# Minibinder design against a Chloroflexota aspartate kinase

Target, aspartate kinase from Chloroflexota: MAGKIKAGGIIRNERLAKIGIMAAPDRPGLAFEVLQALAAVPINTQFIVQCADLHQNSHIVLCVSEDEAPAALAALEPIRATVKPEDIVHQEGAAVISVFGPDFRERPSIAASVFGAMARAQINIMAISTSISTVSCLIDGQRVDDAVVALREYFDLP

Starting binder: GKKVETKEELIKELEKALEEVKEAKKKGKKVEKVTMRKKDIEFEFAGGENKSNEEVIKNVKRMIEMVKNDPEVWEFFKRQEFGGVAVEIR

Co-folded model of the target and the binder:
Amino acid sequence: MAGKIKAGGIIRNERLAKIGIMAAPDRPGLAFEVLQALAAVPINTQFIVQCADLHQNSHIVLCVSEDEAPAALAALEPIRATVKPEDIVHQEGAAVISVFGPDFRERPSIAASVFGAMARAQINIMAISTSISTVSCLIDGQRVDDAVVALREYFDLP
Amino acid sequence: GKKVETKEELIKELEKALEEVKEAKKKGKKVEKVTMRKKDIEFEFAGGENKSNEEVIKNVKRMIEMVKNDPEVWEFFKRQEFGGVAVEIR
Repeated sequence: MAGKIKAGGIIRNERLAKIGIMAAPDRPGLAFEVLQALAAVPINTQFIVQCADLHQNSHIVLCVSEDEAPAALAALEPIRATVKPEDIVHQEGAAVISVFGPDFRERPSIAASVFGAMARAQINIMAISTSISTVSCLIDGQRVDDAVVALREYFDLP
Repeated sequence: GKKVETKEELIKELEKALEEVKEAKKKGKKVEKVTMRKKDIEFEFAGGENKSNEEVIKNVKRMIEMVKNDPEVWEFFKRQEFGGVAVEIR
């Protein structure tokens, strides 16, 4: 009761490849060019975030299924000439772990609790995405079971 | 694979799962989790190590009510394109 937050469930999205398009000069349309290249294959992204930094660069981190990673990397290779990232990096064995709660918009501390659970379990979060009903963390896929245990200690899951 | 495309289909899948949990309780079998899946995505919304089958029944009923009454819950499921509801018994 005390200290546990009610949530609607846990989503595991596993066997992902993380692809980072790192340190591209920031401008409108970067994400569009990236997603258009993947859509042309076609490849659906399972997760995407973009963040600008203090050096006028932008970083895009996205996930595709591991089995689509070679095709995704090939499709992204030509965009180096237009997007001009410092590097395109790739990591297999990633997962997105999400907590679902339909009333999360009314409870502003929920995201902090998800991140606190990850921190307590010493699980590095590579990227974060939040929506009205979900909080999602991109993590090393080998830590998925530890993440679920940690979340169950913080959340009262159905 | 077949996916759940309408709210009514989702409710039917959840009601089927509810009956499976009730039958497992009647037979004295432990329900480990109730899930929906699409490829490598798994959503677990009832069950777990510390939940009795009676608590699982309660939570599946609660999910049915949320789907019926909260448009944001249906929008969540619609975006996920899950197949059906599975009851795992161990």

All structures and binding outcomes here are computational predictions, and none was measured experimentally.

## 1. E42Q/F43H

E42Q/F43H probably caused a large loss in predicted affinity against the reference, meaning the best design so far, here the starting binder. In the binder's second strand, E42 had formed a backbone hydrogen bond and a salt bridge with target R12, while F43 packed against target G9, I11 and F100. The mutant could not be placed reliably. Losing the charge or putting a polar ring on a hydrophobic patch could each have been responsible.

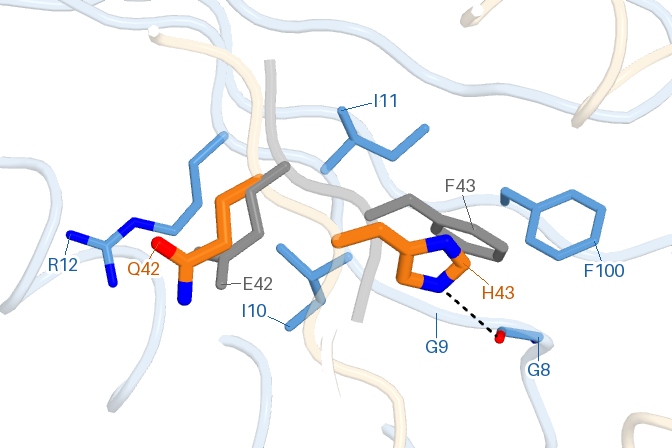
E42Q/F43H with target G9, I11, R12 and F100, showing old side chains in gray, new ones in orange and target residues in blue. Only one of the repeated predictions is pictured each time, with dashes for its possible hydrogen bonds; the text goes by what most predictions agree on, which may be fewer bonds.

## 2. E44Q

Predicted binding after E44Q was stronger. This strand position kept its backbone hydrogen bond with target I10, but traded a salt bridge with target R152 for a hydrogen bond to the backbone of target P158. Binder G47 and K51 lost hydrogen bonds to target P158 and L157, respectively. An amide can donate a hydrogen bond where a carboxylate cannot, which may have suited the end of the target chain. E44Q became the reference.

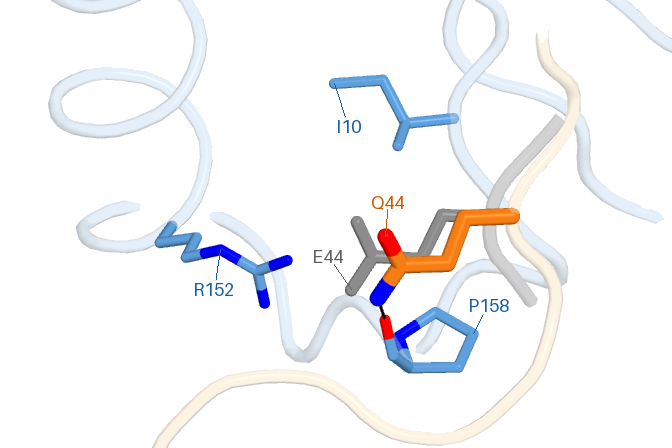
E44Q with target I10, R152 and P158.

## 3. D40N/R79Y

Carrying D40N/R79Y, the binder formed a predicted interaction that roughly matched the reference's. Loop residue D40 had packed and formed a salt bridge with target R15. N40 instead hydrogen-bonded to the backbone of target E14 and R15 and packed against E14, keeping the existing backbone pairing with E14. Position 79, in the third helix, made no lasting target contact in either form. The new bonds may have offset the lost charge pair. Neither substitution was kept.

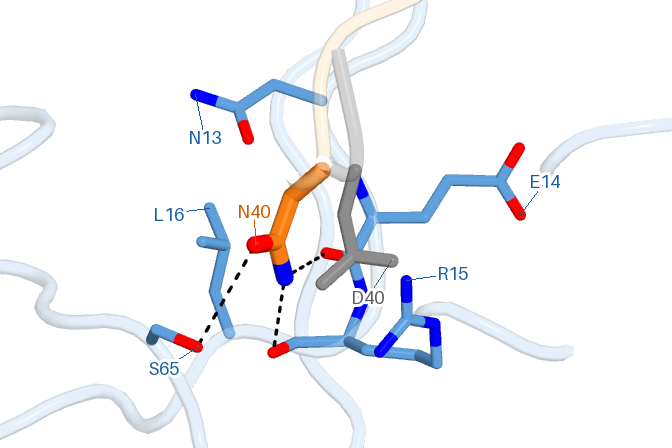
D40N with target N13, E14 and R15.

## 4. E72D

E72D seemed inconsequential for predicted binding. In the reference, E72 of the third helix packed against target I132. The shorter aspartate kept that contact and added a salt bridge with target R105, as E72 had done in the starting design. The pair brought no evident benefit, perhaps because water competes well for such charges, and the reference stayed unchanged.

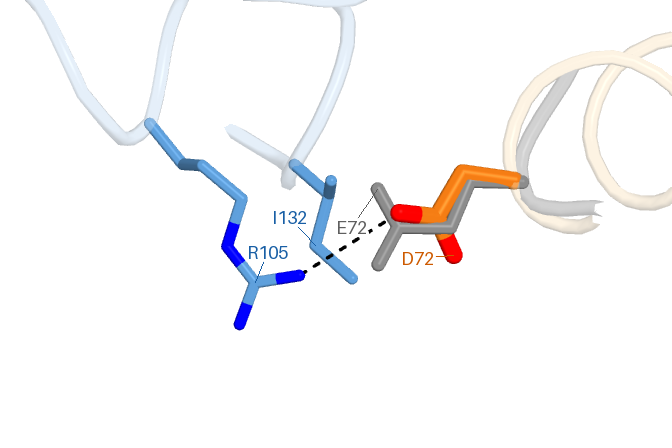
E72D with target R105 and I132.

## 5. A46H

The A46H mutant was predicted to bind far more weakly than the reference and was dropped. Alanine and histidine alike only grazed target P158 from the second strand, so the contacts did not explain the loss. One possibility is that the larger ring disturbed the binder's own structure near the end of that strand.

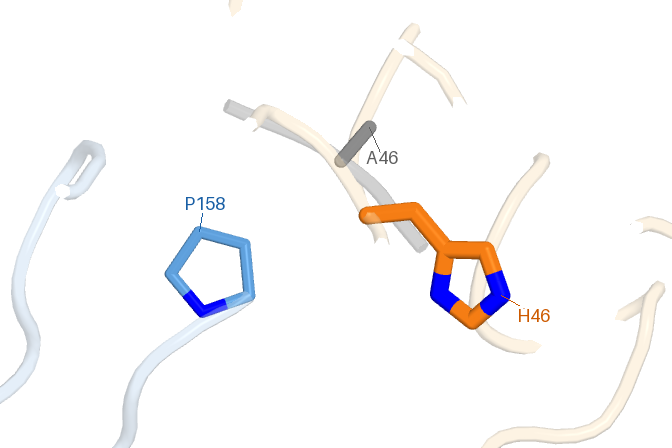
A46H with target P158.

## 6. F45Q

The predictions pointed to a large loss in affinity for F45Q. Strand residue F45 had only brushed target G8, G9 and P158, yet the mutant had no well-defined binding position. So little direct contact suggests a structural role, with the hydrophobic ring supporting the binder's fold in a way that polar glutamine could not. F45 was retained.

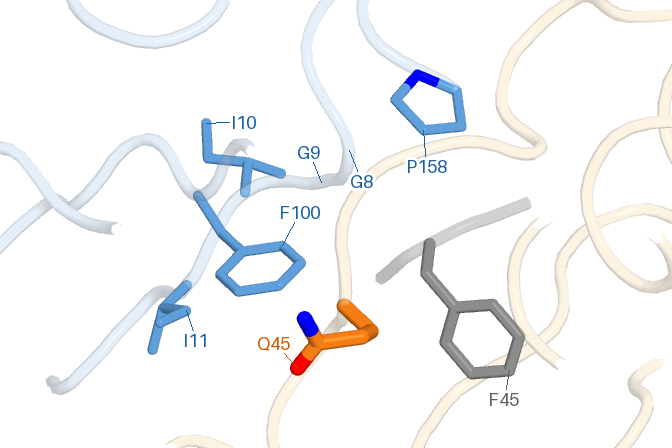
F45Q, laid onto the earlier design's pose, with target G8, G9, F100 and P158.

## 7. K39Y/A46L

Modelled binding after K39Y/A46L was much weaker, and the pair was discarded. Loop residue K39 had hydrogen-bonded to target S65, while A46 lay just within reach of target P158. The mutant's placement was too uncertain to assign new contacts. Together with A46H, this hinted that position 46 tolerates bulk poorly, although replacing the flexible, charged K39 could also have mattered.

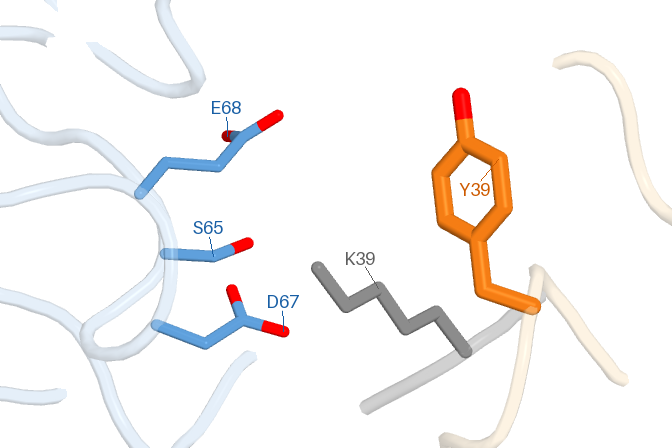
K39Y, laid onto the earlier design's pose, with target S65, D67 and E68.

## 8. F43I/R79H

With F43I/R79H, the binder's computed interaction was far weaker than the reference's, and no dependable arrangement of the complex emerged. F43 had covered target G9, I11 and F100, whereas R79 had no persistent target contact. That made F43I the likelier cause, though it was not isolated. Isoleucine is hydrophobic, but its short, branched shape may not span the same surface as a flat ring. The reference stood.

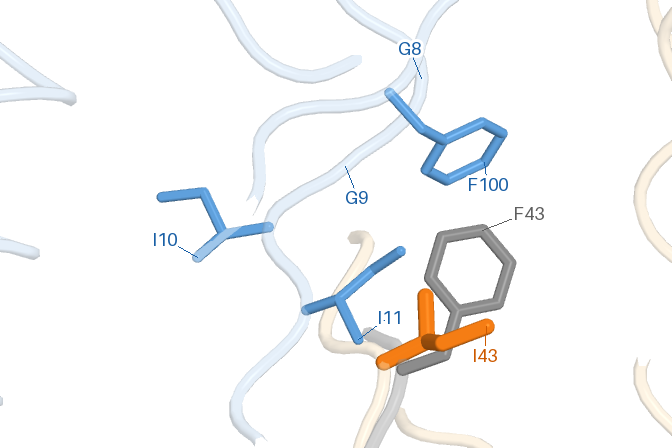
F43I with target G9, I11 and F100.

## 9. F45N

F45N appeared strongly unfavorable to predicted binding and was rejected. As with glutamine, replacing the ring that skimmed target G8, G9 and P158 left the binder without a clear docking position. Both amides gave the same result despite their different lengths, supporting the inference that this strand position needs hydrophobic bulk.

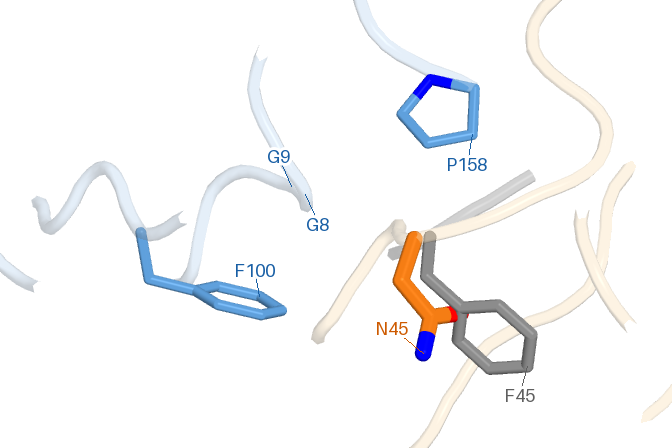
F45N with target G8, G9 and P158.

## 10. I41T

The I41T mutant and the reference were predicted to bind about equally. I41 packed against target N13 near the start of the binder's second strand, and threonine kept that packing while adding a hydrogen bond to N13. Both side chains branch at the beta carbon and suit strands, which may explain the tolerance. I41 stayed.

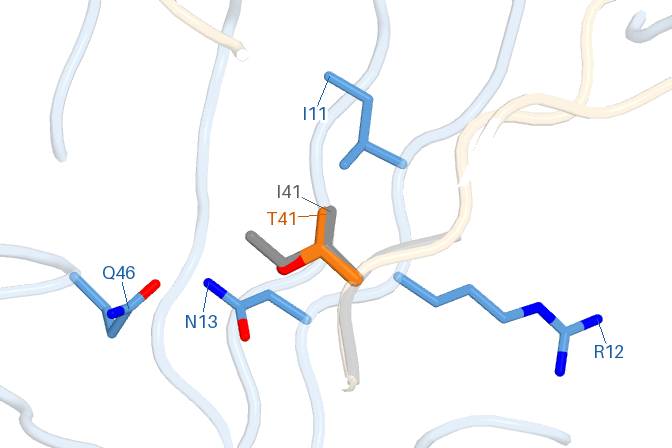
I41T with target I11, R12, N13 and Q46.

## 11. F43L/E72R

F43L/E72R probably lowered affinity, going by the prediction. L43 still packed on target G9 and I11 but no longer reached F100. R72 left target I132 for a salt bridge with target E106 and a hydrogen bond to the backbone of target P102. Binder K51 and R62 gained hydrogen bonds to the backbone of target L157 and A7, respectively, while D40 stopped packing on target R15. Losing the aromatic contact was a plausible cause, but an effect of E72R could not be excluded. Neither substitution was carried forward.

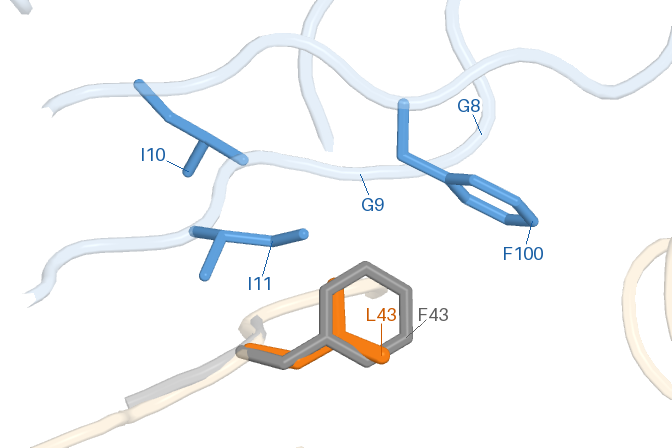
F43L with target G9, I11 and F100.

## 12. I41D/R79Q

Predicted binding after I41D/R79Q was far weaker, and the mutant was set aside. I41 had rested against target N13 and R79 had made no steady contact, but the mutant could not be positioned with confidence. Aspartate is charged and favors strands much less than isoleucine or threonine, so it may have disrupted the pairing with the target. R79Q's share remained unknown.

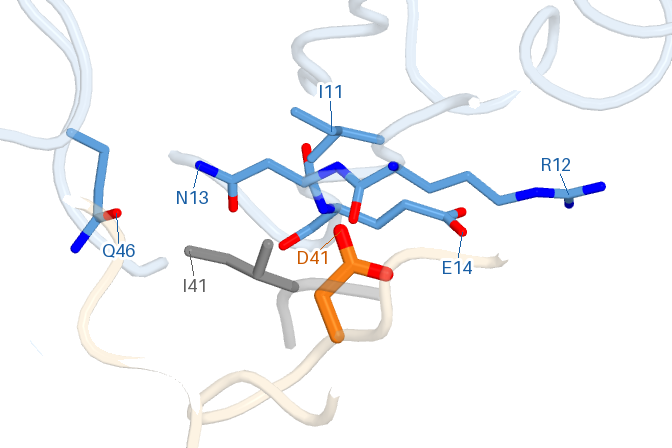
I41D, laid onto the earlier design's pose, with target R12, N13 and E14.

## 13. N59W

Carrying N59W, the binder formed a stronger predicted interaction than the reference did. From the second helix, N59 had scarcely reached target P158. Tryptophan packed against target A7 and G8 as well as D156, L157 and P158, bridging both ends of the target chain. Binder Q44 gained packing on target P158, R62 packed on target K6, and K51 regained its bond to target L157, while D40 lost its packing on target R15. The broad indole ring probably covered surface that asparagine had left open. This mutant became the reference.

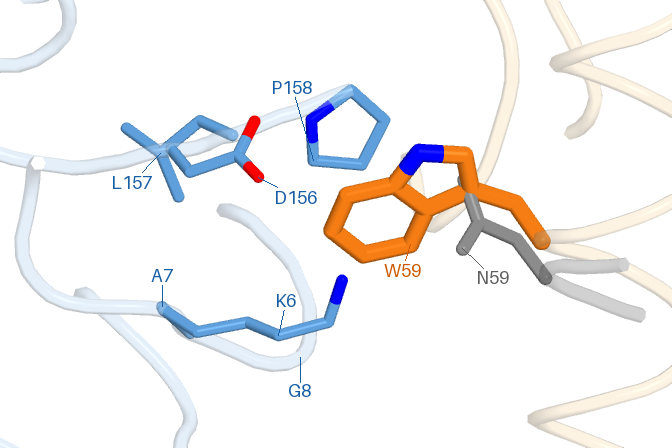
N59W with target A7, G8, D156, L157 and P158.

## 14. D40N/E49P

D40N/E49P seemed favorable to predicted binding. N40 again exchanged the salt bridge with target R15 for hydrogen bonds to the backbone of target E14 and R15. In the loop after the strand, E49 had made no stable contact, whereas P49 packed against target R152. Binder E42 recovered its salt bridge with target R12, and Q44 also hydrogen-bonded to R12. Binder K51 lost its bond to target L157, and W59 its contact with target G8.

Proline may have stiffened the loop as well as adding packing. The neutral result of D40N/R79Y hinted that E49P mattered more, but neither substitution was tested alone. Both entered the reference.

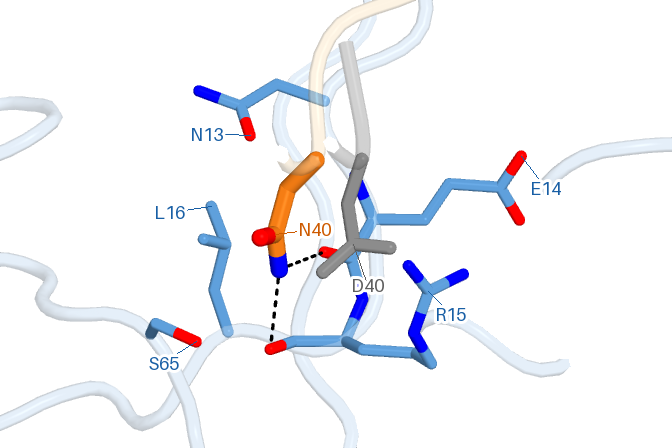
D40N with target N13, E14 and R15.

## 15. F76Y

The F76Y mutant was expected to bind about as well as the reference. Both rings packed against target I11 and F100 from the third helix, and binder K51 regained its hydrogen bond to target L157. The hydroxyl added no hydrogen bond to the target, suggesting that the shared aromatic ring did the work. F76 was kept.

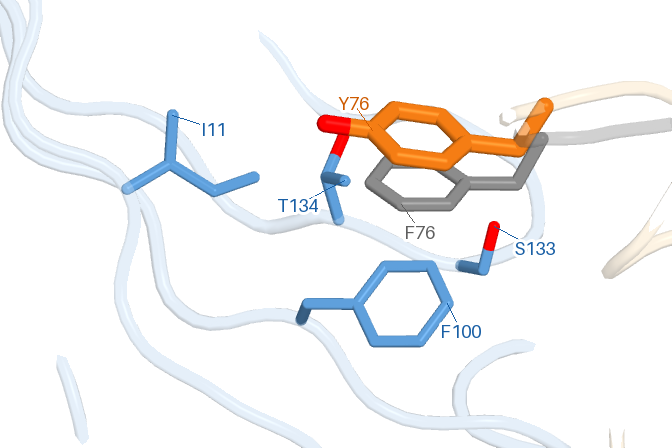
F76Y with target I11, F100, S133 and T134.

## 16. R62L

The prediction for R62L was a probable loss in affinity. In the second helix, R62 had packed against target K6 and hydrogen-bonded to the backbone of target A7. Leucine made no sustained target contact, although binder W59 regained target G8. Arginine's reach and hydrogen bonding apparently outweighed any repulsion from the positive charge of K6, and R62 remained.

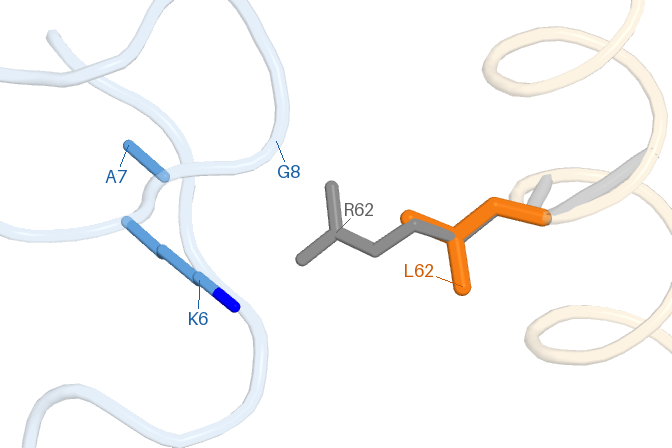
R62L with target K6, A7 and G8.

## 17. E42Y

Computed binding after E42Y was much weaker. Tyrosine kept the backbone hydrogen bond with target R12 but replaced the salt bridge with packing. Binder Q44 lost its bond to R12, and W59 lost target A7 and D156 while gaining G8. A salt bridge from binder K39 to target D67 and packing of F43 on target I10 did not compensate. Since E42Q/F43H also removed this charge, an acid probably suits the position. The substitution was not kept.

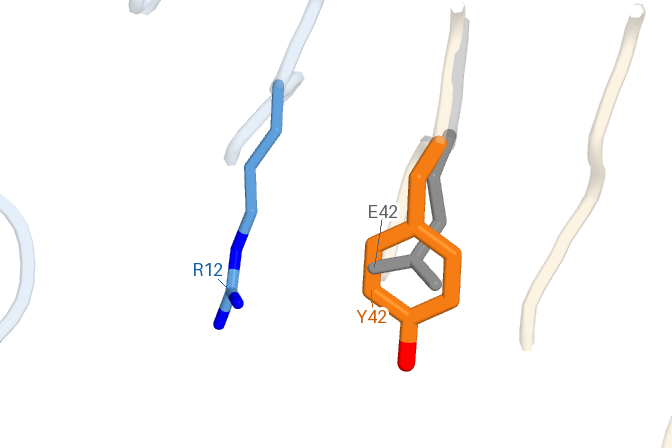
E42Y with target R12.

## 18. The final design and what the target wants

The best design came from mutant 14 and carried D40N/E44Q/E49P/N59W. It had a confidently modelled interface and was predicted to bind far more strongly than the starting binder.

Final binder: GKKVETKEELIKELEKALEEVKEAKKKGKKVEKVTMRKKNIEFQFAGGPNKSNEEVIKWVKRMIEMVKNDPEVWEFFKRQEFGGVAVEIR

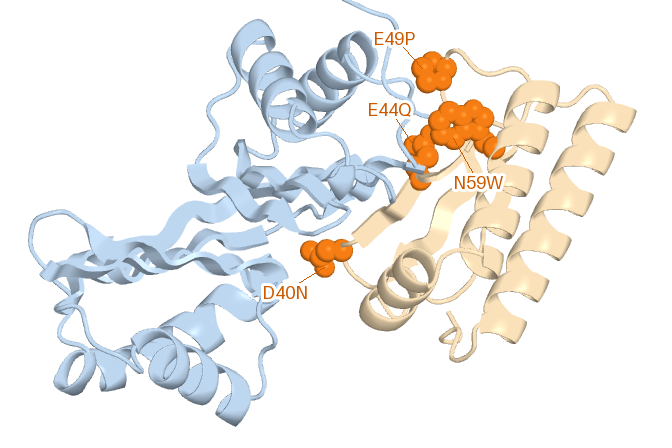
The final complex, with the target in pale blue, the binder in pale orange and side chains that differ from the start as orange spheres.

The predictions favored a binder strand whose backbone paired with target I10, R12 and E14 through positions 44, 42 and 40. Along it, they favored isoleucine or threonine at 41, glutamate at 42 facing target R12, phenylalanine at 43 over target G9, I11 and F100, and glutamine at 44 reaching target R12 and P158. N40 and P49 were favored as a pair.

On the helices, they favored tryptophan at 59 across the target's chain ends, arginine at 62 bonding to the backbone of target A7, and phenylalanine or tyrosine at 76 against target I11 and F100. Binder M66 and V73 packed on target P102 but were never varied.

The predictions argued against amides at 45 and bulk at 46, even though these positions hardly met the target, and against tyrosine at 42 and leucine at 62. On the less direct evidence of double mutants, they also argued against aspartate at 41 and against replacing F43 with histidine, isoleucine or leucine.